# Designing a minibinder for a mycobacterial YCII-related protein

A methionine, long, flexible and oily, sits on a helix at this site, with other methionines nearby and polar glutamines alongside. The target is a YCII-related domain-containing protein from Mycobacteriaceae, and the binder is a helical protein of 87 residues. All structures and outcomes here are computed predictions, and none comes from an assay.

Target sequence: MSAAPASLFLFRLIPPRPDFAQTMTDVEQQAMAQHMTYWETLLAAGRVVVYGPVADPEGVWGLGVLRAGDRAEALAIADADPSVVAGINTYEVLEILNGATG

Starting binder: SSAAALLAAMFFGGGSSNPVEQVERWADELLELMDEGEVDEDIIRVFYSFARALADNEPDRRRARRIRRRADRAYRRLRRELRRRRR

Structure prediction before any mutation:
Amino acid sequence: MSAAPASLFLFRLIPPRPDFAQTMTDVEQQAMAQHMTYWETLLAAGRVVVYGPVADPEGVWGLGVLRAGDRAEALAIADADPSVVAGINTYEVLEILNGATG
Amino acid sequence: SSAAALLAAMFFGGGSSNPVEQVERWADELLELMDEGEVDEDIIRVFYSFARALADNEPDRRRARRIRRRADRAYRRLRRELRRRRR
């Protein structure tokens, strides 16, 4: 009765300010530690193709490529990110059309 | 700066499934950046605070203690090496 993920979704985690990494409060640091655990759990469950920081000259941001049955599922995963729940980070979710993985 | 990018990578990136090893790898990367003049006491404190936050959020008590010990050890090593290089 389980279904394999049918689609791939780009998840972009957006920090609240350009110097976030250097200026994180204790509360923000705790939320980001929980965020790290959350994504490791998703990876272990086979829900993530890749996740990691992107070295953007405009500032580092977080990338995830999610396996989800539809956009509503991908959004639910994004909404549950502890850094999003804490109100620290925002995100974008976009479907990857005709994605290929190795 | 490379140090700022490393800090951001710590917070936004994938860690190892073994956080004890991850703390040591980040400390080694910071040491390399010290040779380039990019690491100061403030950056070492940010690293230490986050390494301690990982221990705080680790559900396995024995693993949490190991992360904490490695964070403390790495912090002492980084501070010692920073002083040595500032001559």

At the start, the binder's first helix lays Leu7, Phe11 and Phe12 against the target. Its third helix contributes Phe50 and Leu54, with hydrogen bonds from Asp56 and Asn57. Each variant is compared with the parent, the best design so far. Residues belong to the binder unless marked as the target's.

## 1. Phe11 and Phe12

With tyrosine in place of Phe11 and tryptophan in place of Phe12, predicted affinity is far lower. In the parent, Phe11 touches target Ala21 and Met24, while Phe12 nestles among target Leu13, Pro15, Phe20, Met32, Trp61 and Gly62. The variant has no reliable pose. Either larger ring may crowd this hydrophobic surface.

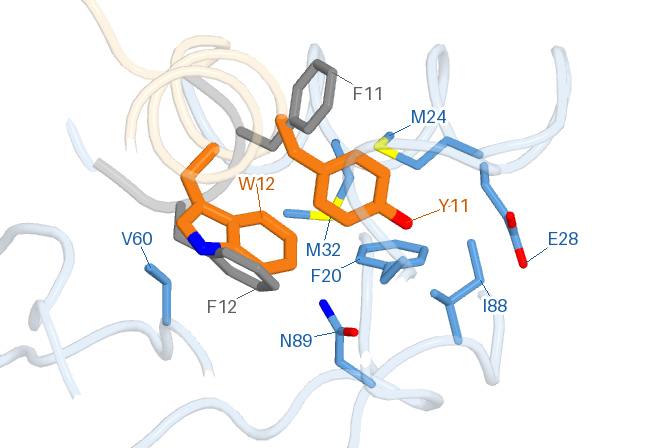
Tyr11 and Trp12 (orange) overlaid on the parent's pose and old side chains (gray), near target Phe20, Met24 and Met32 (blue). Only one of the repeated predictions is pictured each time, with dashes for its possible hydrogen bonds; some don't hold up in repeat predictions, and the text doesn't count them.

## 2. Met10 and Phe12

Lysine in place of Met10, with asparagine in place of Phe12, scores far below the parent. Again no convincing complex forms. Met10 only grazes target Met36, so losing the well-packed Phe12 ring is the likelier cause, though the mutations are not separated.

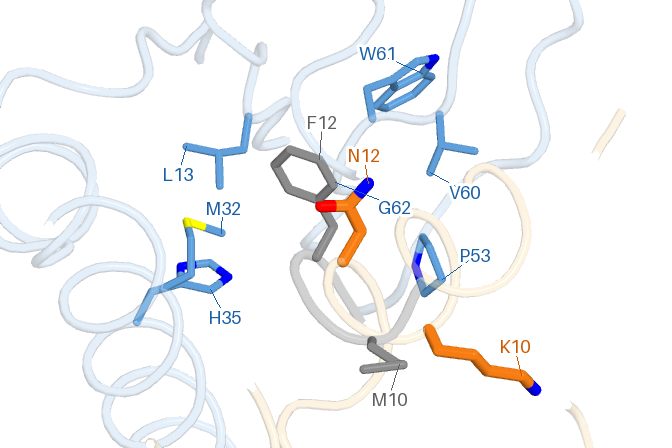
Lys10 and Asn12 laid onto the parent's pose, near target Leu13, Met32 and Trp61.

## 3. Leu7

Glutamate in place of Leu7 makes the modelled interaction much weaker. Leucine rests against target Ala21, whereas the glutamate variant cannot be placed with confidence. An alanine offers a carboxylate no partner, so this position probably needs a nonpolar side chain.

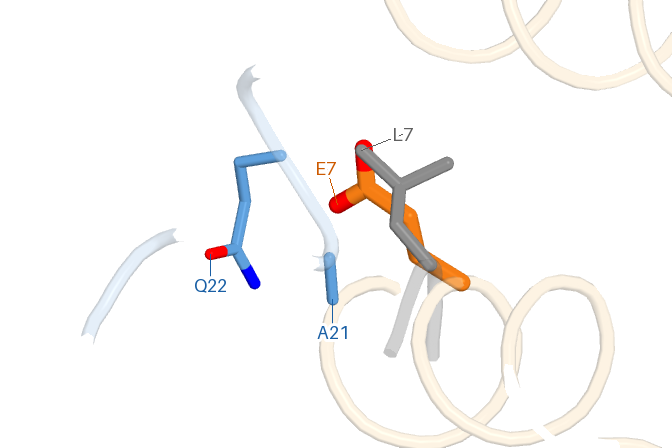
Glutamate in place of Leu7, beside target Ala21 and Gln22.

## 4. Val46

Glutamine in place of Val46 scores about level with the parent. Valine hardly reaches target Ala21 and Gln22; glutamine lies against target Gln22 and hydrogen-bonds to its backbone. Such a bond may only repay the cost of displacing water. The starting design remains the parent.

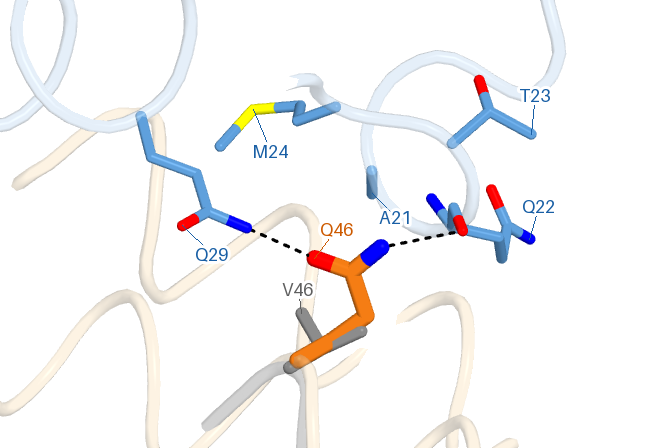
Glutamine in place of Val46, near target Gln22, Met24 and Gln29.

## 5. Gln22 and Val46

With arginine in place of the binder's Gln22 and glutamine in place of Val46, predicted affinity is higher. Position 22, previously without a lasting contact, now lies on target Met36 and forms a salt bridge with target Glu40. Gln46 repeats its contacts from variant 4, where it made little difference, so the arginine probably supplies the gain, alone or with its help. Both mutations are carried forward.

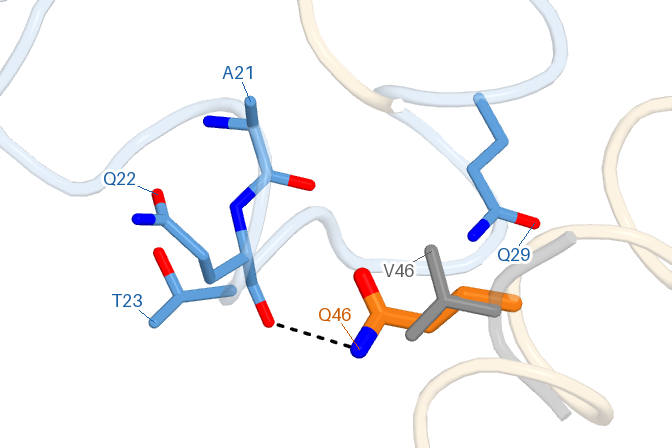
Glutamine in place of Val46, with target Ala21, Gln22, Thr23 and Gln29.

## 6. Phe11

Valine in place of Phe11 is far superior by the score. It retains the contacts with target Ala21 and Met24 and adds target Met32. Gln46 gains hydrogen bonds to target Gln29 and the target Met24 backbone, and Phe50 reaches that methionine too, although Trp26 leaves target Met36. The smaller side chain seems to let the binder settle closer. This becomes the parent.

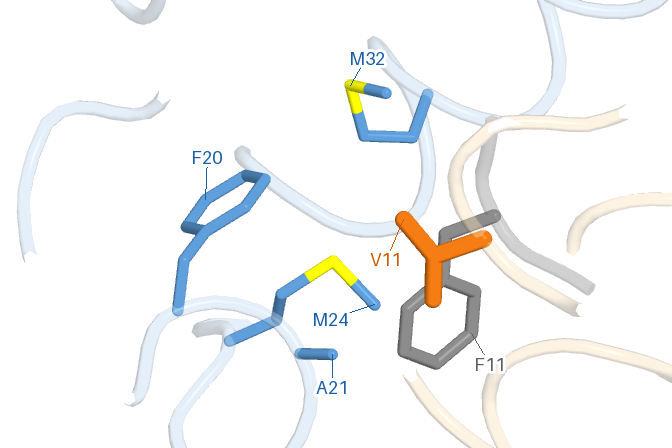
Valine in place of Phe11, among target Phe20, Ala21, Met24 and Met32.

## 7. Gln46 and Phe50

Serine in place of Gln46, with tryptophan in place of Phe50, leaves predicted affinity essentially unchanged. Serine loses the glutamine's hydrogen bonds, while Ser49 gains one to target Gln29. Tryptophan covers the same patch as phenylalanine, including target Met32, Ala33 and Met36. A larger ring appears tolerated, though gains and losses could cancel. Neither mutation is kept.

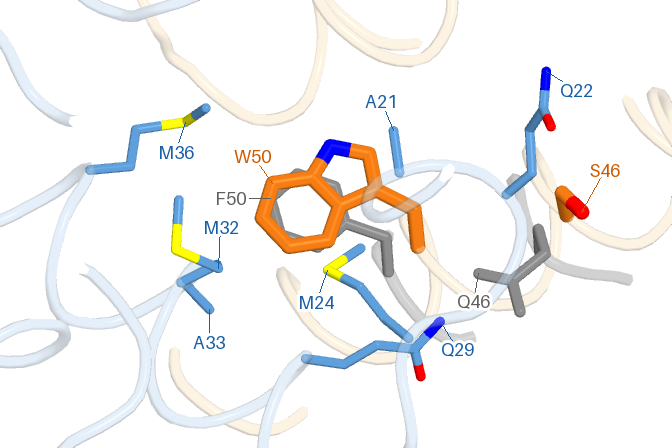
Ser46 and Trp50, with target Gln22, Gln29, Met32 and Met36.

## 8. Phe50 and Ala53

The modelled interaction gets much weaker with asparagine in place of Phe50 and threonine in place of Ala53. Asparagine gives up target Met32, Ala33 and Met36, and Gln46 loses its bonds to the target backbone. Threonine adds a hydrogen bond to target Gln29, apparently a poor exchange for the lost hydrophobic cover.

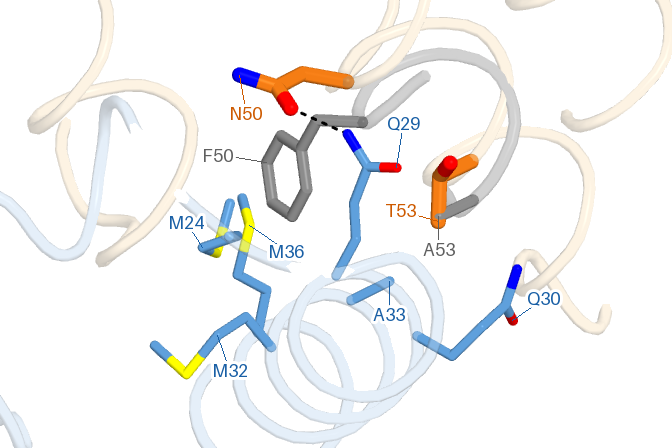
Asn50 and Thr53, facing target Gln29, Gln30, Met32 and Met36.

## 9. Val11 and Phe12

Isoleucine in place of Val11, with proline in place of Phe12, is far inferior by the score. The parent's packing around target Met32 gives way to an uncertain pose. Proline is the stronger suspect, since it removes the ring and tends to disrupt helices, but isoleucine is not tested alone.

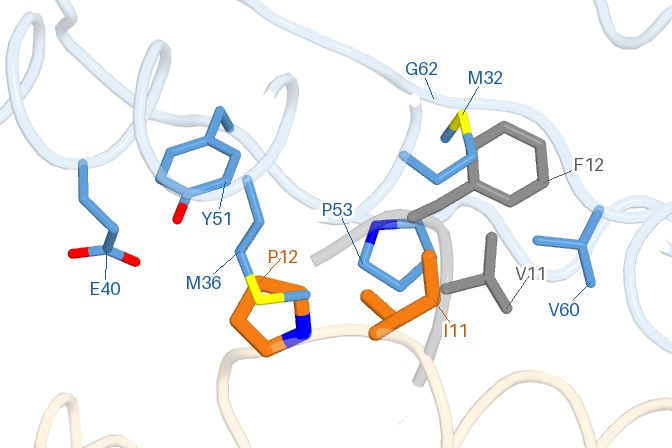
Ile11 and Pro12 laid onto the parent's pose, near target Met32, Pro53 and Val60.

## 10. Met10, Asp42 and Ser49

With isoleucine in place of Met10, glutamine in place of Asp42 and glycine in place of Ser49, the variant scores above the parent. Positions 10 and 49 still only brush the target. Gln42 hydrogen-bonds to the backbone of target Gln22, which Asp42 did not, while Gln46 gives up that bond and settles against target Thr23 and Met24. An amide can donate to a backbone carbonyl where a carboxylate cannot, but no single mutation can be credited. All three pass into the new parent.

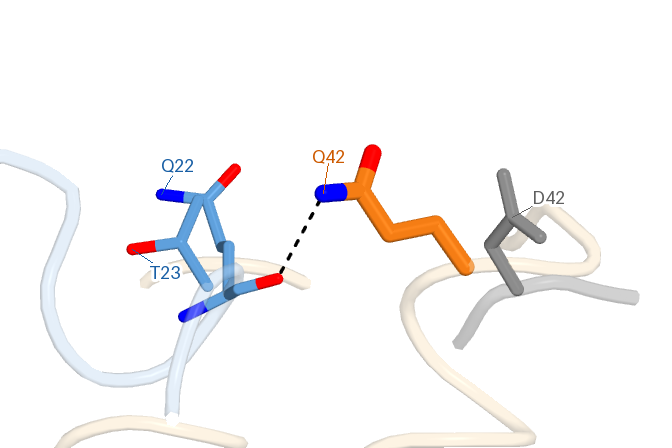
Glutamine in place of Asp42, beside target Gln22 and Thr23.

## 11. Arg25

Histidine in place of Arg25 leaves the modelled interaction much as it is. Neither side chain has a persistent target contact, which likely explains the indifference. The parent stands.

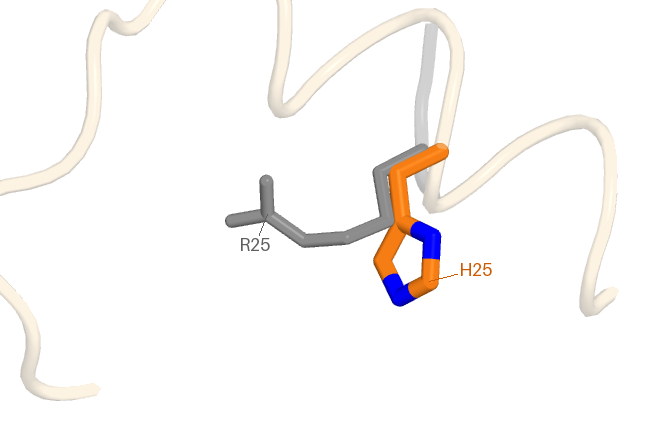
Histidine in place of Arg25, with no target residue close enough to draw.

## 12. Gly15 and Phe50

Predicted affinity is far lower with alanine in place of Gly15 and asparagine in place of Phe50. Position 15 goes from marginal contact to touching target Glu40 and bonding through its backbone to target Tyr51. Asn50 hydrogen-bonds to target Gln29 but abandons target Met32, Ala33 and Met36. As in variant 8, new polar contacts seem unable to replace the ring.

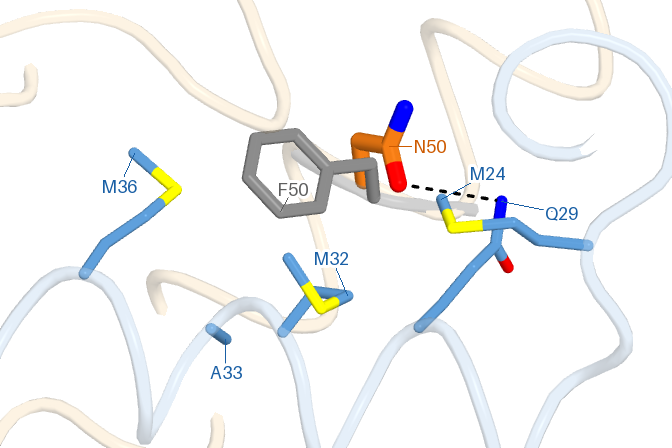
Asparagine in place of Phe50, near target Gln29, Met32, Ala33 and Met36.

## 13. Ala5 and Arg86

Threonine in place of Ala5, with glutamine in place of Arg86, scores on a par with the parent. Position 5 skims target Val60 either way, and position 86 makes no stable contact. Neither mutation is retained.

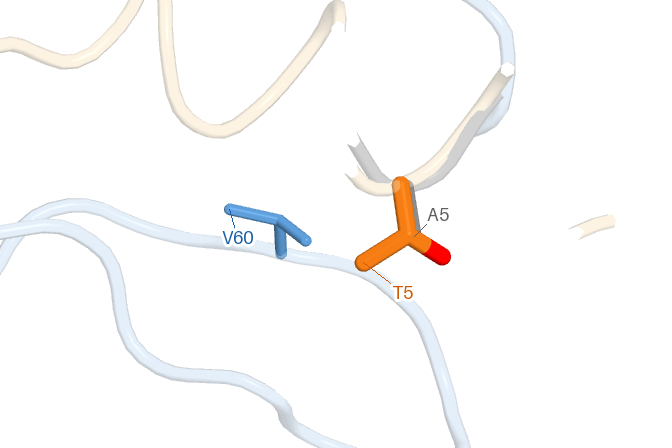
Threonine in place of Ala5, beside target Val60.

## 14. Arg86

Glutamine in place of Arg86, on its own, leaves predicted affinity about the same. This fourth-helix position engages the target neither before nor after, and the parent stays.

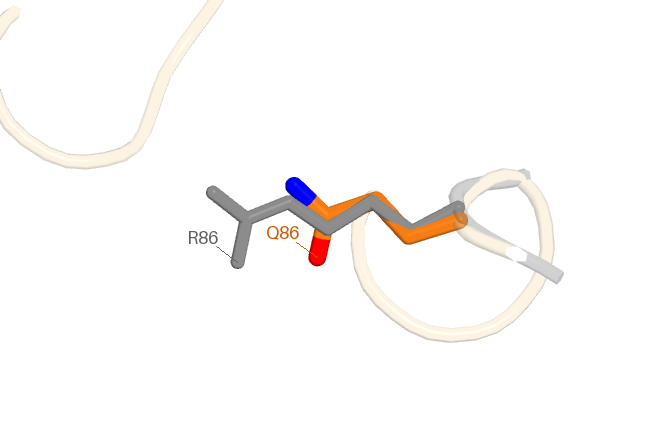
Glutamine in place of Arg86, with no target residue within drawing range.

## 15. Ala4 and Ala9

Isoleucine in place of Ala4, with aspartate in place of Ala9, is inferior by the score. The positions still touch target Gln22 and Pro53 respectively, so the contacts do not explain the drop. A charge against nonpolar proline may be costly, as may the added bulk at position 4.

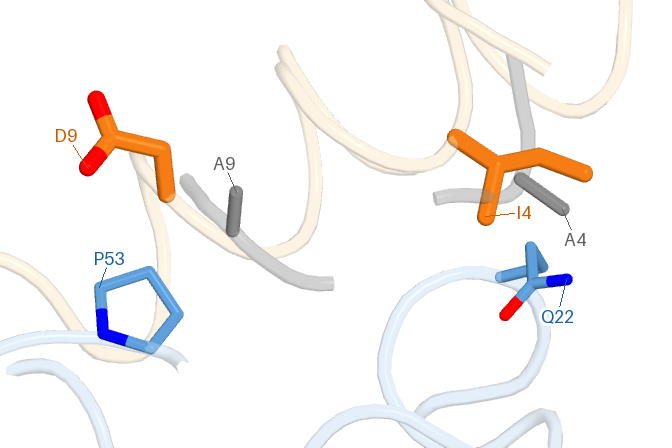
Ile4 and Asp9, with target Gln22 and Pro53.

## 16. Phe12 and Leu54

With serine in place of Phe12 and tyrosine in place of Leu54, the modelled interaction gets far weaker. Serine touches target Pro53 and bonds through its backbone to target His35, but vacates the pocket around target Leu13, Phe20 and Met32. Tyrosine keeps target Met36 and loses target Ala33, and Asn57 loses its bond to target Gln34. The emptied pocket is probably the main cost.

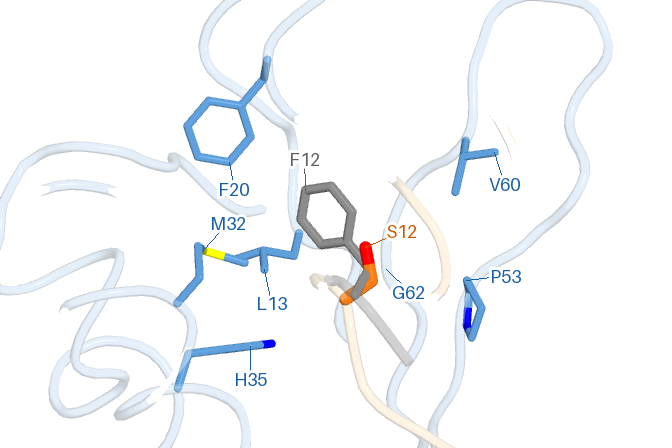
Serine in place of Phe12, among target Leu13, Phe20, Met32 and His35.

## 17. Val20

Alanine in place of Val20 is indistinguishable from the parent by the score. Neither residue holds a contact with the target, and valine stays.

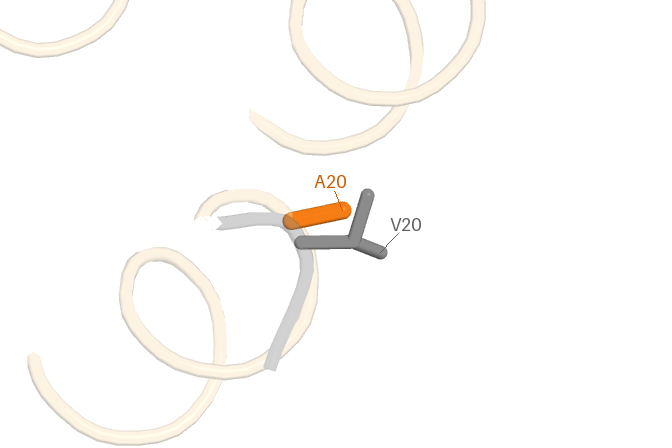
Alanine in place of Val20, with no target residue near enough to show.

## 18. Phe50 and Leu54

Tyrosine in place of Phe50, with phenylalanine in place of Leu54, scores below the parent. Tyrosine preserves the old packing and adds target Met24, while Phe54 keeps target Met36 but loses target Ala33, as in variant 16. A ring may fit position 54 poorly, although the tyrosine's hydroxyl could also contribute.

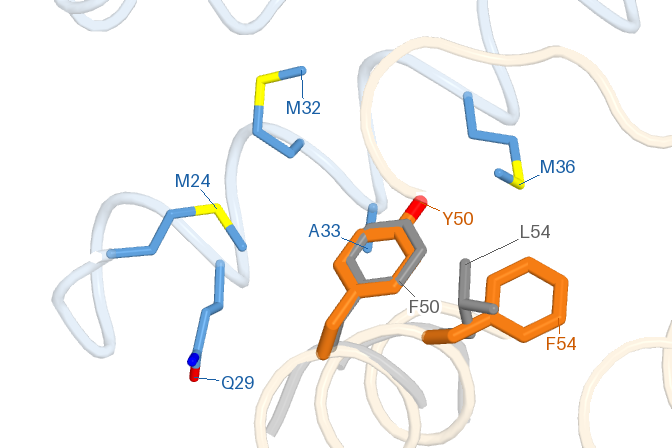
Tyr50 and Phe54, against target Met24, Met32, Ala33 and Met36.

## The final design

The best design is variant 10, which carries Ile10, Val11, Arg22, Gln42, Gln46 and Gly49. Its predicted affinity is far higher than that of the starting binder, and its interface is modelled with confidence.

Final binder: SSAAALLAAIVFGGGSSNPVERVERWADELLELMDEGEVDEQIIRQFYGFARALADNEPDRRRARRIRRRADRAYRRLRRELRRRRR

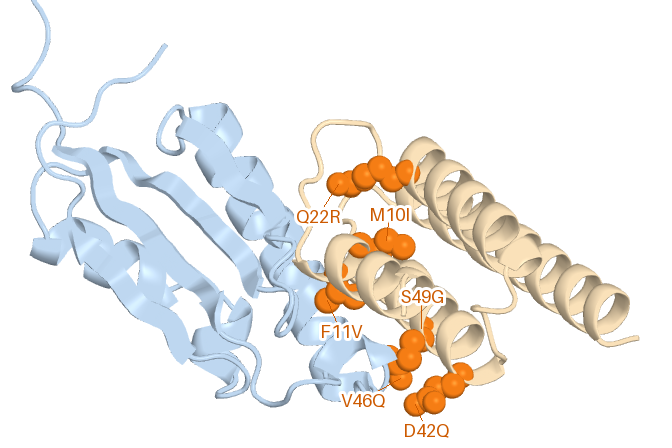
The final complex, with the target pale blue, the binder pale orange and the mutated side chains as orange spheres.

## What this target wants

The predictions favor a closely fitted hydrophobic center. Phe12 fills the pocket formed by target Leu13, Pro15, Phe20, Met32 and Gly62, and an aromatic ring at position 50 covers target Met32, Ala33 and Met36. Every variant that replaces Phe12, or puts asparagine at 50, scores far lower, though each carries a second mutation. Single mutations favor compact valine over phenylalanine at 11, and leucine over glutamate at 7.

Around this center, the models favor long polar side chains: Arg22 pairs with target Glu40, and Gln42 and Gln46 reach the backbone of target Gln22 and Met24. Asp56 and Asn57 also bond to target glutamines, but are never varied. The mutations tried at 5, 20, 25 and 86 matter little.

The predictions argue against charge at 7 and, less certainly, against aspartate at 9, isoleucine at 4 and rings at 54. Above all, they discourage trading hydrophobic packing at 12 or 50 for extra hydrogen bonds.